# Designing a minibinder against a Bacteroides transferase

The target is a transferase from Bacteroides, or possibly one domain of it.

Target sequence: MGIPIIGDNCDIHPSAVIHLCHDAYVGNNTTVGNALFEGVTEVGPYSKLDNHVHFAHNCKCGENCFITACSLLMGSTTLDNNVWLAPNAVTLNGVHVHDDGFVGAISFANKEVFEGEVVAGIPARVLRKIT

Starting binder sequence: SWYDYYTEQFKELLKEVDKIAKENGISKSTLKEVKNLIRKIIKELKEKKITIEELVKKYKKIVKKLQ

Predicted structure:
Amino acid sequence: MGIPIIGDNCDIHPSAVIHLCHDAYVGNNTTVGNALFEGVTEVGPYSKLDNHVHFAHNCKCGENCFITACSLLMGSTTLDNNVWLAPNAVTLNGVHVHDDGFVGAISFANKEVFEGEVVAGIPARVLRKIT
Amino acid sequence: SWYDYYTEQFKELLKEVDKIAKENGISKSTLKEVKNLIRKIIKELKEKKITIEELVKKYKKIVKKLQ
Repeated sequence: MGIPIIGDNCDIHPSAVIHLCHDAYVGNNTTVGNALFEGVTEVGPYSKLDNHVHFAHNCKCGENCFITACSLLMGSTTLDNNVWLAPNAVTLNGVHVHDDGFVGAISFANKEVFEGEVVAGIPARVLRKIT
Repeated sequence: SWYDYYTEQFKELLKEVDKIAKENGISKSTLKEVKNLIRKIIKELKEKKITIEELVKKYKKIVKKLQ
């Protein structure tokens, strides 16, 4: 298990309520927001935040997520495992993206994304489900 | 064209924005602002007077007002 790798010019408060798990990666110019109240902000094992990501307060992602360039996760977004957010994807506050979910580029996920769903658009709609 | 694609996306957002605003407790004044922004971006797309970089910035401005 490796220590997390953090890129340059990141805004990450050194806090007990921000959890960067083993083998996590945070790209350059990325924000990992401090948790509000009694929650945590967590980037799970082997998950990668690309450059210019905003991973807002109280957001959590599981294992093996890929959050690509310029994605914006609004507060308390939950990503499960193996989730992919394409460039400039946005999740609304409190959205839950289940295992193997995919949010397309320049797409606004304002509702729950169920396991294996591929969503895209503004607002995002289900395009298909990986079976 | 990508202009046509995003024109249809923002038309769809305009149809949905009342529901999104109600679900997220967005004020009537903010909702009016958001609708005006959406209508403006639709016009710019139809006239092809917007770059993809400007579109992305405006899309993010709109959706940030819905949180």

Every structure and binding effect described here is a computer prediction, not a measurement.

## 1. What do E16D and V56A do to the starting binder?

The pair comes out far behind in the prediction, with no reliable placement on the target. The starting binder remains the template, the best design so far, on which each step builds. Its Glu16, in helix 1, forms a salt bridge with target Arg125 and touches Pro123, while Val56, in helix 3, rests against target Asn88 and Ile106. Both replacements are shorter and may fall short of those partners.

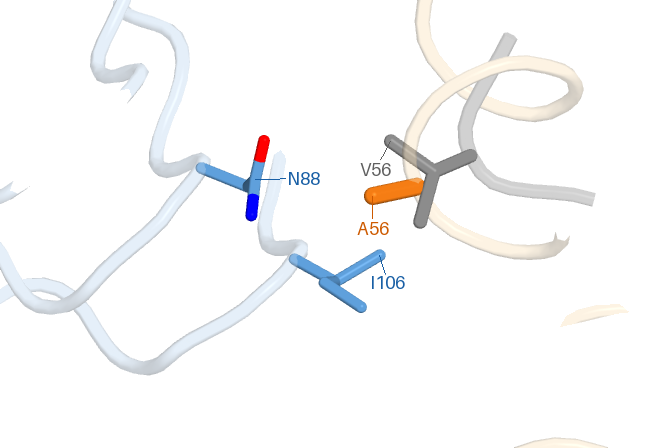
V56A beside target Asn88 and Ile106, with the old side chain in gray, the new one in orange and target residues in blue. Here and below, any dashes link polar atoms that lie close in one sampled model; the text goes by what most predictions agree on, which may be fewer bonds.

## 2. How do Q9N, I52L and K64R fare?

The modelled interface improves, and all three mutations enter the template. In helix 1, Asn9 keeps glutamine's hydrogen bond to the backbone of target Ile122 and now also nestles against Gly121 and Ile122. Leu52 only grazes target Ile106, as isoleucine did, and Arg64 takes over lysine's contact with target Leu72. Binder Asn24 also gains a hydrogen bond to target Asn93. The shorter amide at position 9 plausibly fits more snugly, though its contribution is not isolated.

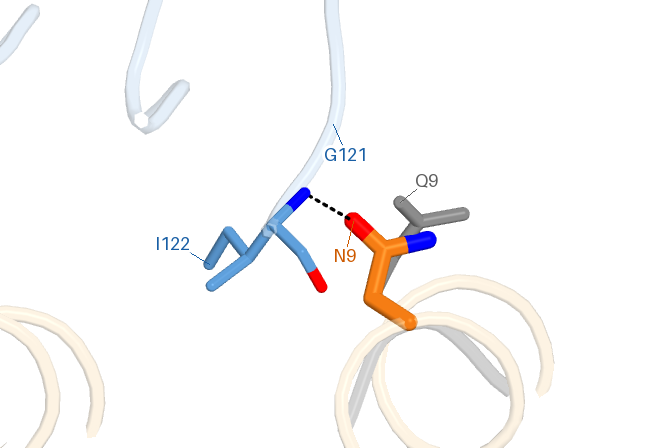
Q9N with target Gly121 and Ile122.

## 3. What happens with L13N and E16H?

By the model, this variant is far less likely to bind, and its position is uncertain. The template's Leu13 sits among target Phe108, Ile122 and Pro123, a nonpolar patch that offers asparagine little hydrogen bonding. Histidine at 16 lacks the negative charge that pairs with target Arg125. Either change could be responsible.

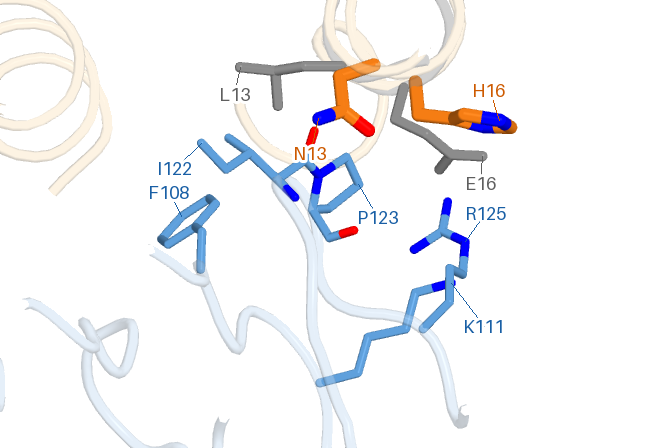
L13N and E16H laid onto the template's pose, near target Phe108, Ile122, Pro123 and Arg125.

## 4. What is the effect of E16D, I20L and L66K?

Together they are expected to reduce affinity sharply, and no dependable complex emerges. Aspartate keeps Glu16's charge but has less reach toward target Arg125. Binder Ile20 only brushes target Leu92, Phe108 and Asn110, whereas Leu66 lies against Phe108, so lysine there would put a charge where a hydrophobic contact was.

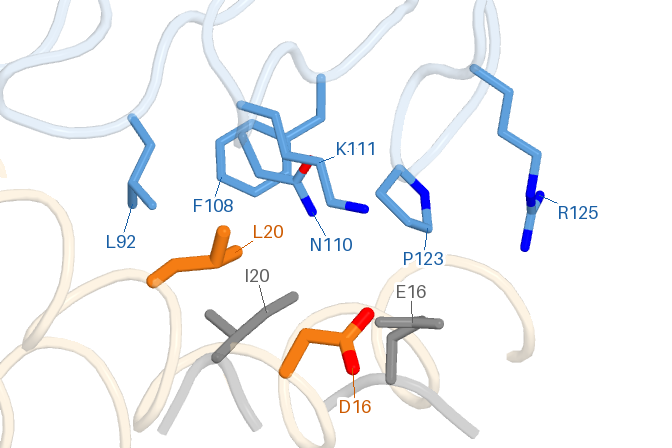
E16D and I20L near target Leu92, Phe108, Asn110 and Arg125.

## 5. Where do Y5L, N9W and R64F leave the design?

It falls far behind in the prediction, without a settled binding mode. Binder Tyr5 hardly meets target Ala120 and Gly121, but Asn9 fits closely against Gly121 and Ile122. Tryptophan may be too bulky there, and it removes the amide suited to bonding with the backbone. Phenylalanine at 64 could in principle pack on target Leu72 as arginine does, so its role is unclear.

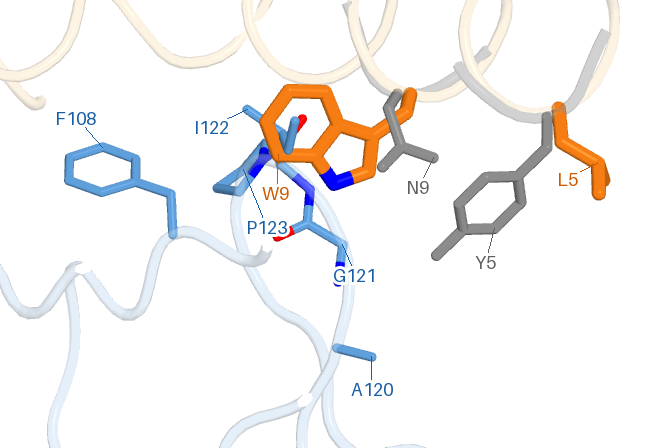
N9W and Y5L laid onto the template's pose, near target Ala120, Gly121 and Ile122.

## 6. What follows from I20N and V56I?

The modelled interface deteriorates badly, leaving no trustworthy pose. Isoleucine adds just one carbon to binder Val56, which might crowd target Asn88 and Ile106. Ile20 makes little contact with the target, but a polar replacement could disturb the binder's own packing.

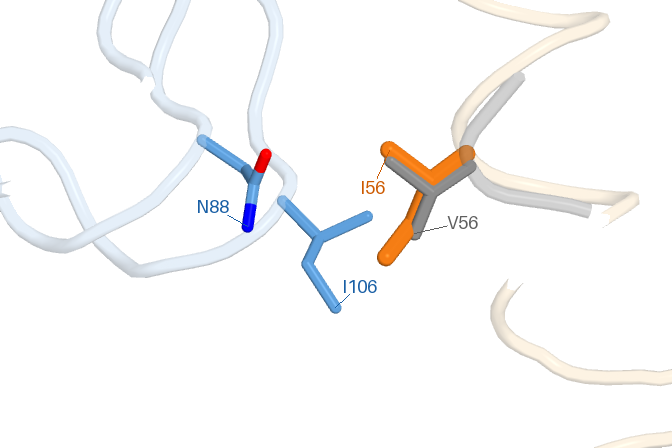
V56I with target Asn88 and Ile106.

## 7. How does the model respond to V56S and V63I?

It finds binding much less likely and cannot place the binder with confidence. Serine gives up Val56's nonpolar surface against target Asn88 and Ile106. Further along helix 3, Val63 fits among target Met74, Val90 and Phe108, where isoleucine may lack room. Smaller, larger and polar substitutes at 56 have now all accompanied predicted losses, though always with another mutation.

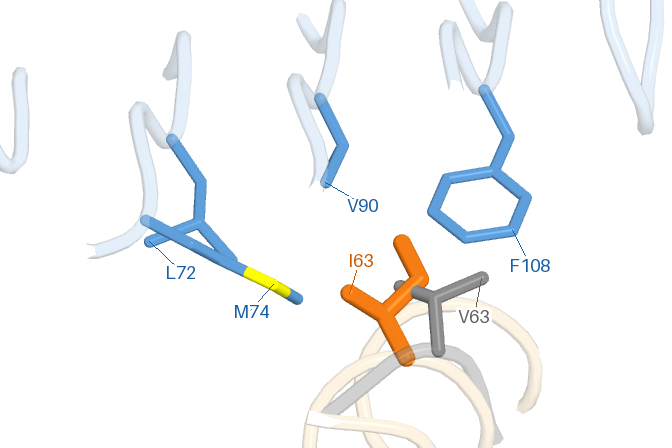
V63I laid onto the template's pose, among target Leu72, Met74, Val90 and Phe108.

## 8. What do N24Q and Y59L change?

This pair comes out ahead in the prediction and is carried into the template. Gln24, in helix 1, keeps the hydrogen bond to target Asn93, and its longer side chain also packs against Leu92.

In helix 3, Tyr59 hydrogen-bonded to the backbone of target Asn88 and Ser107 and touched Val90, Ile106, Ser107 and Ile122. Leucine retains only the Ile122 contact. Meanwhile, binder Leu52 settles onto target Ile106, and Lys60 trades packing on target Asn88 for Leu72 while still hydrogen-bonding to Asn88. A smaller residue at 59 may let the helix seat differently, or Gln24 may supply the gain.

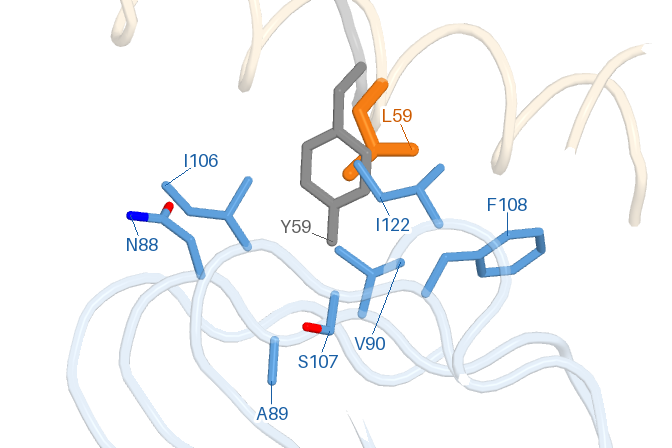
Y59L with target Asn88, Val90, Ile106, Ser107 and Ile122.

## 9. What comes of N9M, K60Y and V63Y?

Predicted affinity drops steeply, and the binder finds no convincing position. Methionine cannot reproduce Asn9's side-chain hydrogen bonding. Binder Lys60 bonds to target Asn88 and the Cys70 backbone while lying along Leu72 and Val90, a dual role that a rigid tyrosine would struggle to fill. Tyrosine at 63 is also probably too large for valine's niche.

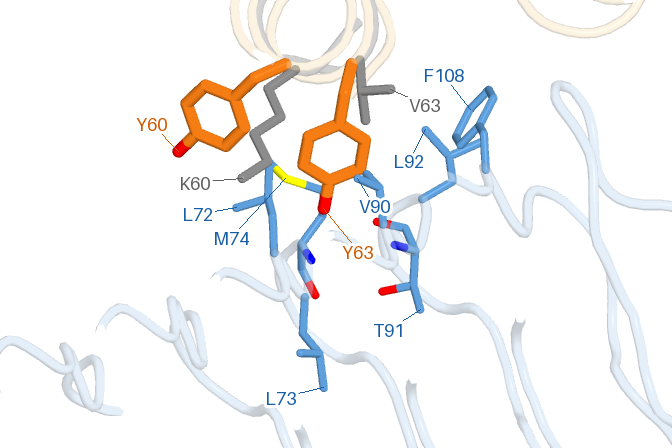
V63Y and K60Y laid onto the template's pose, near target Leu72, Met74, Val90 and Phe108.

## 10. What about E12Q and L13I?

The variant lands far behind in the prediction, with no reliable pose. Binder Glu12 touches target Pro123, and glutamine removes a negative charge near Arg125. Isoleucine branches closer to the backbone than Leu13 and may fit target Phe108, Ile122 and Pro123 less well. Even seemingly conservative mutations can add up to a large predicted loss.

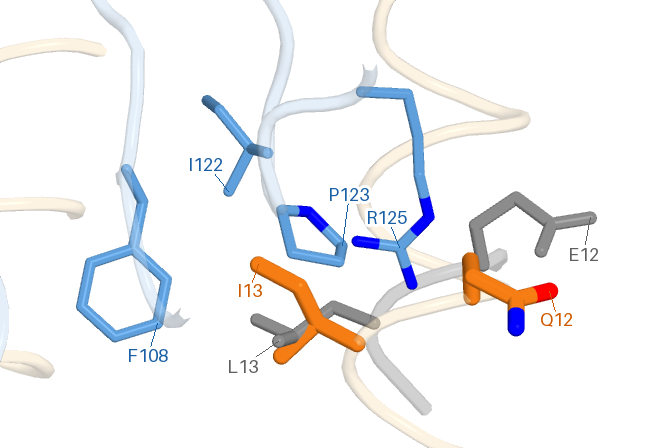
L13I and E12Q with target Phe108, Ile122, Pro123 and Arg125.

## 11. How do N9Q, L59F and K60R perform?

The modelled interface deteriorates greatly. Binder Gln9 keeps the backbone hydrogen bond to target Ile122 but no longer packs on it. Arg60 holds only the bond to the target's Cys70 backbone, losing Asn88, Leu72 and Val90. Phe59 reaches target Val90, Ile106 and Phe108 as well as Ile122, yet binder Leu52 leaves Ile106. The ring's added contacts apparently do not offset what is lost.

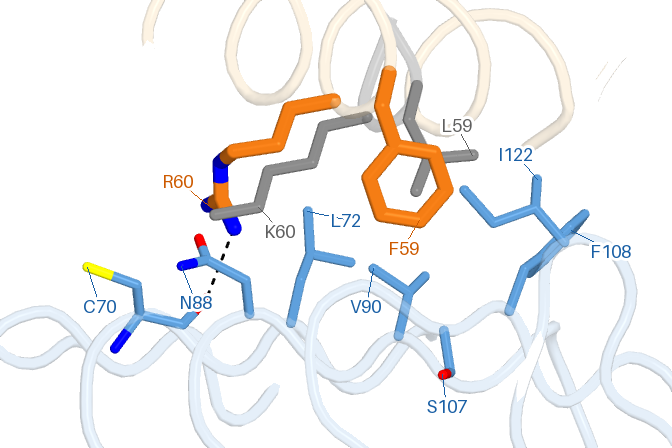
L59F and K60R with target Cys70, Leu72, Asn88, Val90, Phe108 and Ile122.

## 12. What results from E12F and K60L?

Binding becomes far less likely, by the model. Binder Phe12 keeps the contact with target Pro123 and leans on Arg125, while Glu16's salt bridge to that arginine disappears, perhaps displaced by the ring. Leu60 cannot make lysine's hydrogen bonds to target Cys70 and Asn88, and it scarcely reaches Leu72 and Val90. Polar anchors are thus lost from both helices.

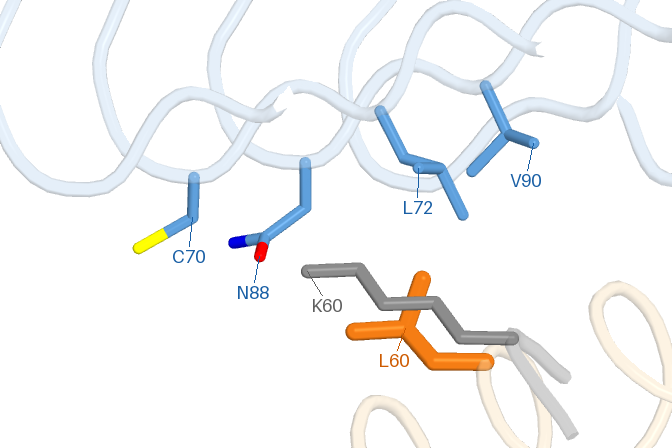
K60L with target Cys70, Leu72, Asn88 and Val90.

## 13. What happens when E16D is paired with V63E?

A large loss of affinity is expected, and the pose is unresolved. Glutamate at binder position 63 would bring a charge among target Met74, Val90 and Phe108, which is usually costly. Aspartate again shortens the partner of target Arg125, although it is never tested alone.

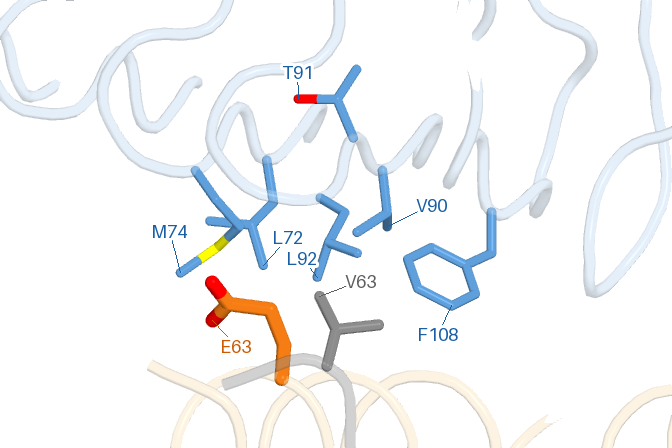
V63E laid onto the template's pose, among target Leu72, Met74, Val90 and Phe108.

## 14. How do E12L and Q67N compare with the template?

They come out behind in the prediction. Binder Leu12 touches target Pro123 just as glutamate did. At the binder's C-terminus, Asn67 keeps the contact with target Met74 and adds Asn93. These contacts do not explain the decline, though losing negative charge near target Arg125 might contribute.

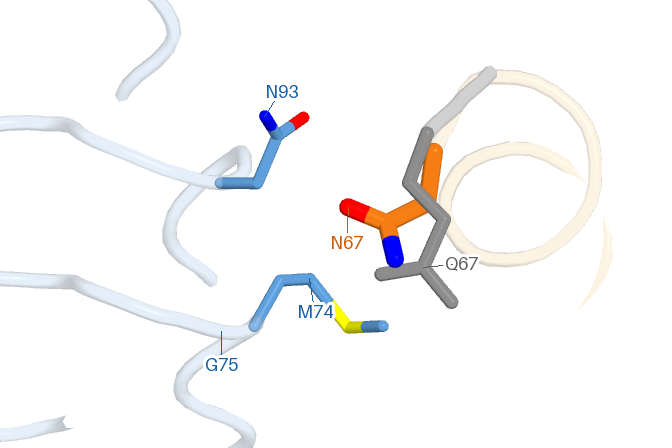
Q67N with target Met74, Gly75 and Asn93.

## 15. What do Y5N and L52M bring?

The model rates this variant as much less likely to bind. Binder Asn5 loses tyrosine's faint contact with target Gly121, while Met52 stays on target Ile106 and Arg64 gains target Met74. Away from the mutations, Asn9 loses its hydrogen bond to the target's Ile122 backbone, and Gln24 its bond to target Asn93. Peripheral changes may therefore shift how all of helix 1 sits.

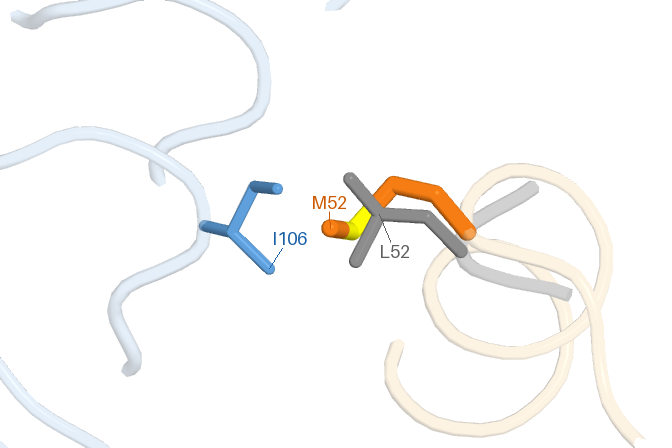
L52M with target Ile106.

## 16. What is the outcome of L13V and L59F?

The modelled interface is much poorer. The shorter Val13 keeps target Ile122 and Pro123 but loses Phe108. Phe59 again spreads over target Val90, Ile106, Phe108 and Ile122, while binder Val63 moves from Phe108 to Leu72, and Lys60 shifts its packing from Leu72 to Asn88.

Binder Glu16 gains a hydrogen bond to target Asn110, and Lys19 escapes the like charge of target Lys111, but these changes do not make up the difference. Disrupted packing around Phe108 is a plausible cause.

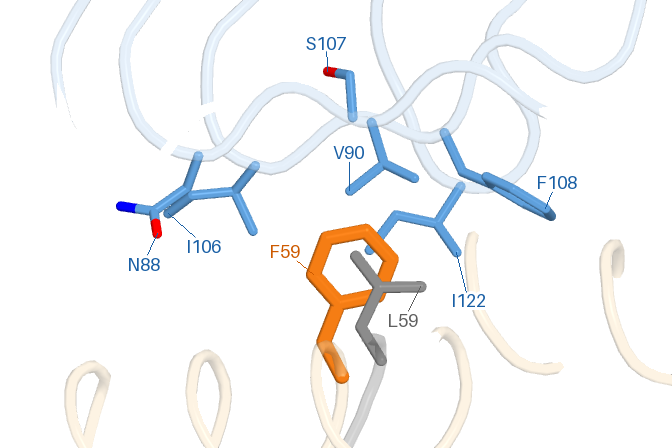
L59F with target Val90, Ile106, Phe108 and Ile122.

## 17. How does the design fare with Y6I, E12Q and L59A?

It trails far behind in the prediction and has no well-defined pose. Binder Tyr6 covers target Ile106 and Ile122, and Leu59 meets Ile122 from the other helix. Shrinking both probably leaves this hydrophobic surface poorly covered, while E12Q again removes a charge near target Arg125.

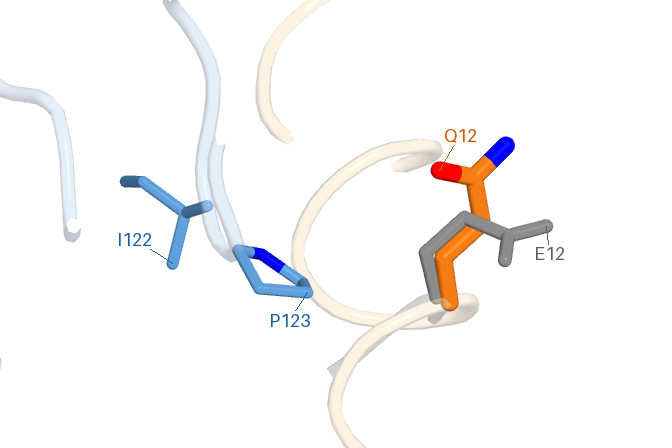
E12Q laid onto the template's pose, beside target Ile122 and Pro123.

## 18. What do Y6W and L13F do?

They are expected to reduce affinity greatly, with no credible placement of the binder. Tyr6 and Leu13 both pack against target Ile122, and larger aromatic groups may overfill the space around it. Since smaller, polar and differently branched residues at 13 also accompanied predicted losses, leucine's particular shape seems to matter.

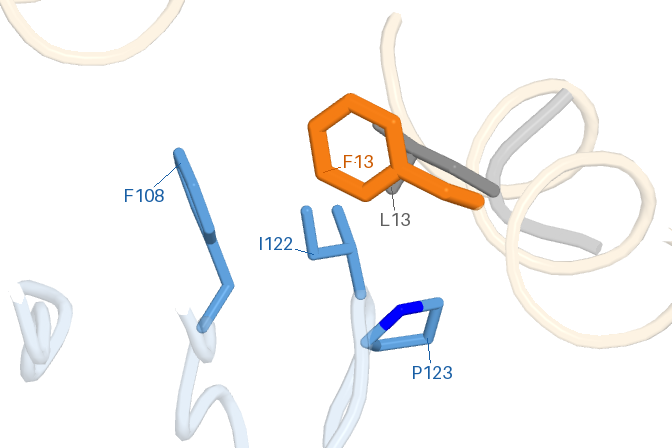
L13F with target Phe108, Ile122 and Pro123.

## 19. What is the effect of Y6Q and R64M?

By the model, binding is far less likely, and the pose is again uncertain. Glutamine replaces the broad ring that binder Tyr6 lays on target Ile106 and Ile122. Methionine could still touch target Leu72 but lacks Arg64's charge. The two effects cannot be separated.

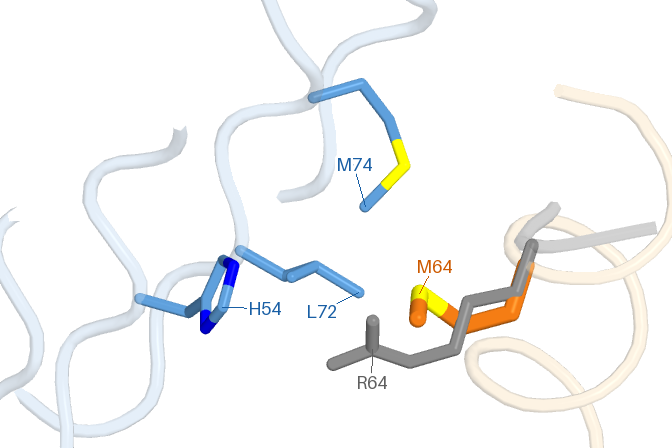
R64M with target His54, Leu72 and Met74.

## Which design is best overall?

The template from step 8, carrying Q9N, N24Q, I52L, Y59L and K64R, comes out far ahead of the starting binder in the prediction, and its interface is modelled with confidence.

Final binder sequence: SWYDYYTENFKELLKEVDKIAKEQGISKSTLKEVKNLIRKIIKELKEKKITLEELVKKLKKIVRKLQ

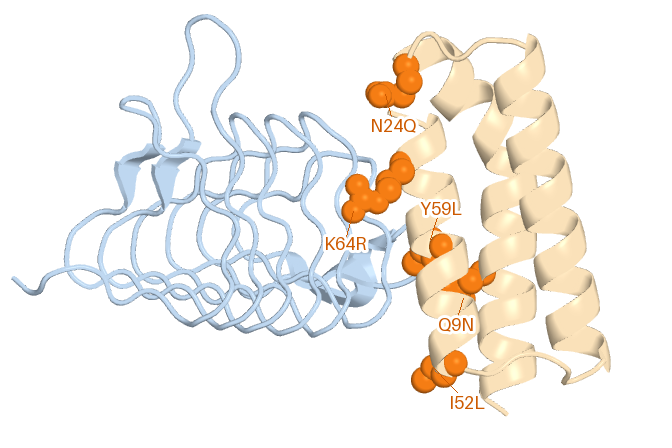
The final complex, with the target in pale blue, the binder in pale orange and the side chains that differ from the start as orange spheres.

## What does this target want from a binder?

The predictions favor closely fitted nonpolar side chains on the target's loops. Binder Tyr6, Phe10, Leu13 and Leu59 surround target Ile122, while Leu52 and Val56 meet Ile106. Leu13, Val63 and Leu66 cover target Phe108, with Val63 also touching Met74 and Val90.

Around this core, they favor polar groups with the right reach: Asn9 for the target's Ile122 backbone, Glu16 for Arg125, Gln24 for Asn93, and Lys60 for Asn88 and the Cys70 backbone. Glutamate at binder position 12 also looks worth keeping.

They disfavor added bulk at binder positions 9, 13 and 63, polar or charged residues in the hydrophobic patch, phenylalanine at 59, and replacing Glu16 or Lys60. Because every step combines mutations, these preferences for individual positions remain inferences.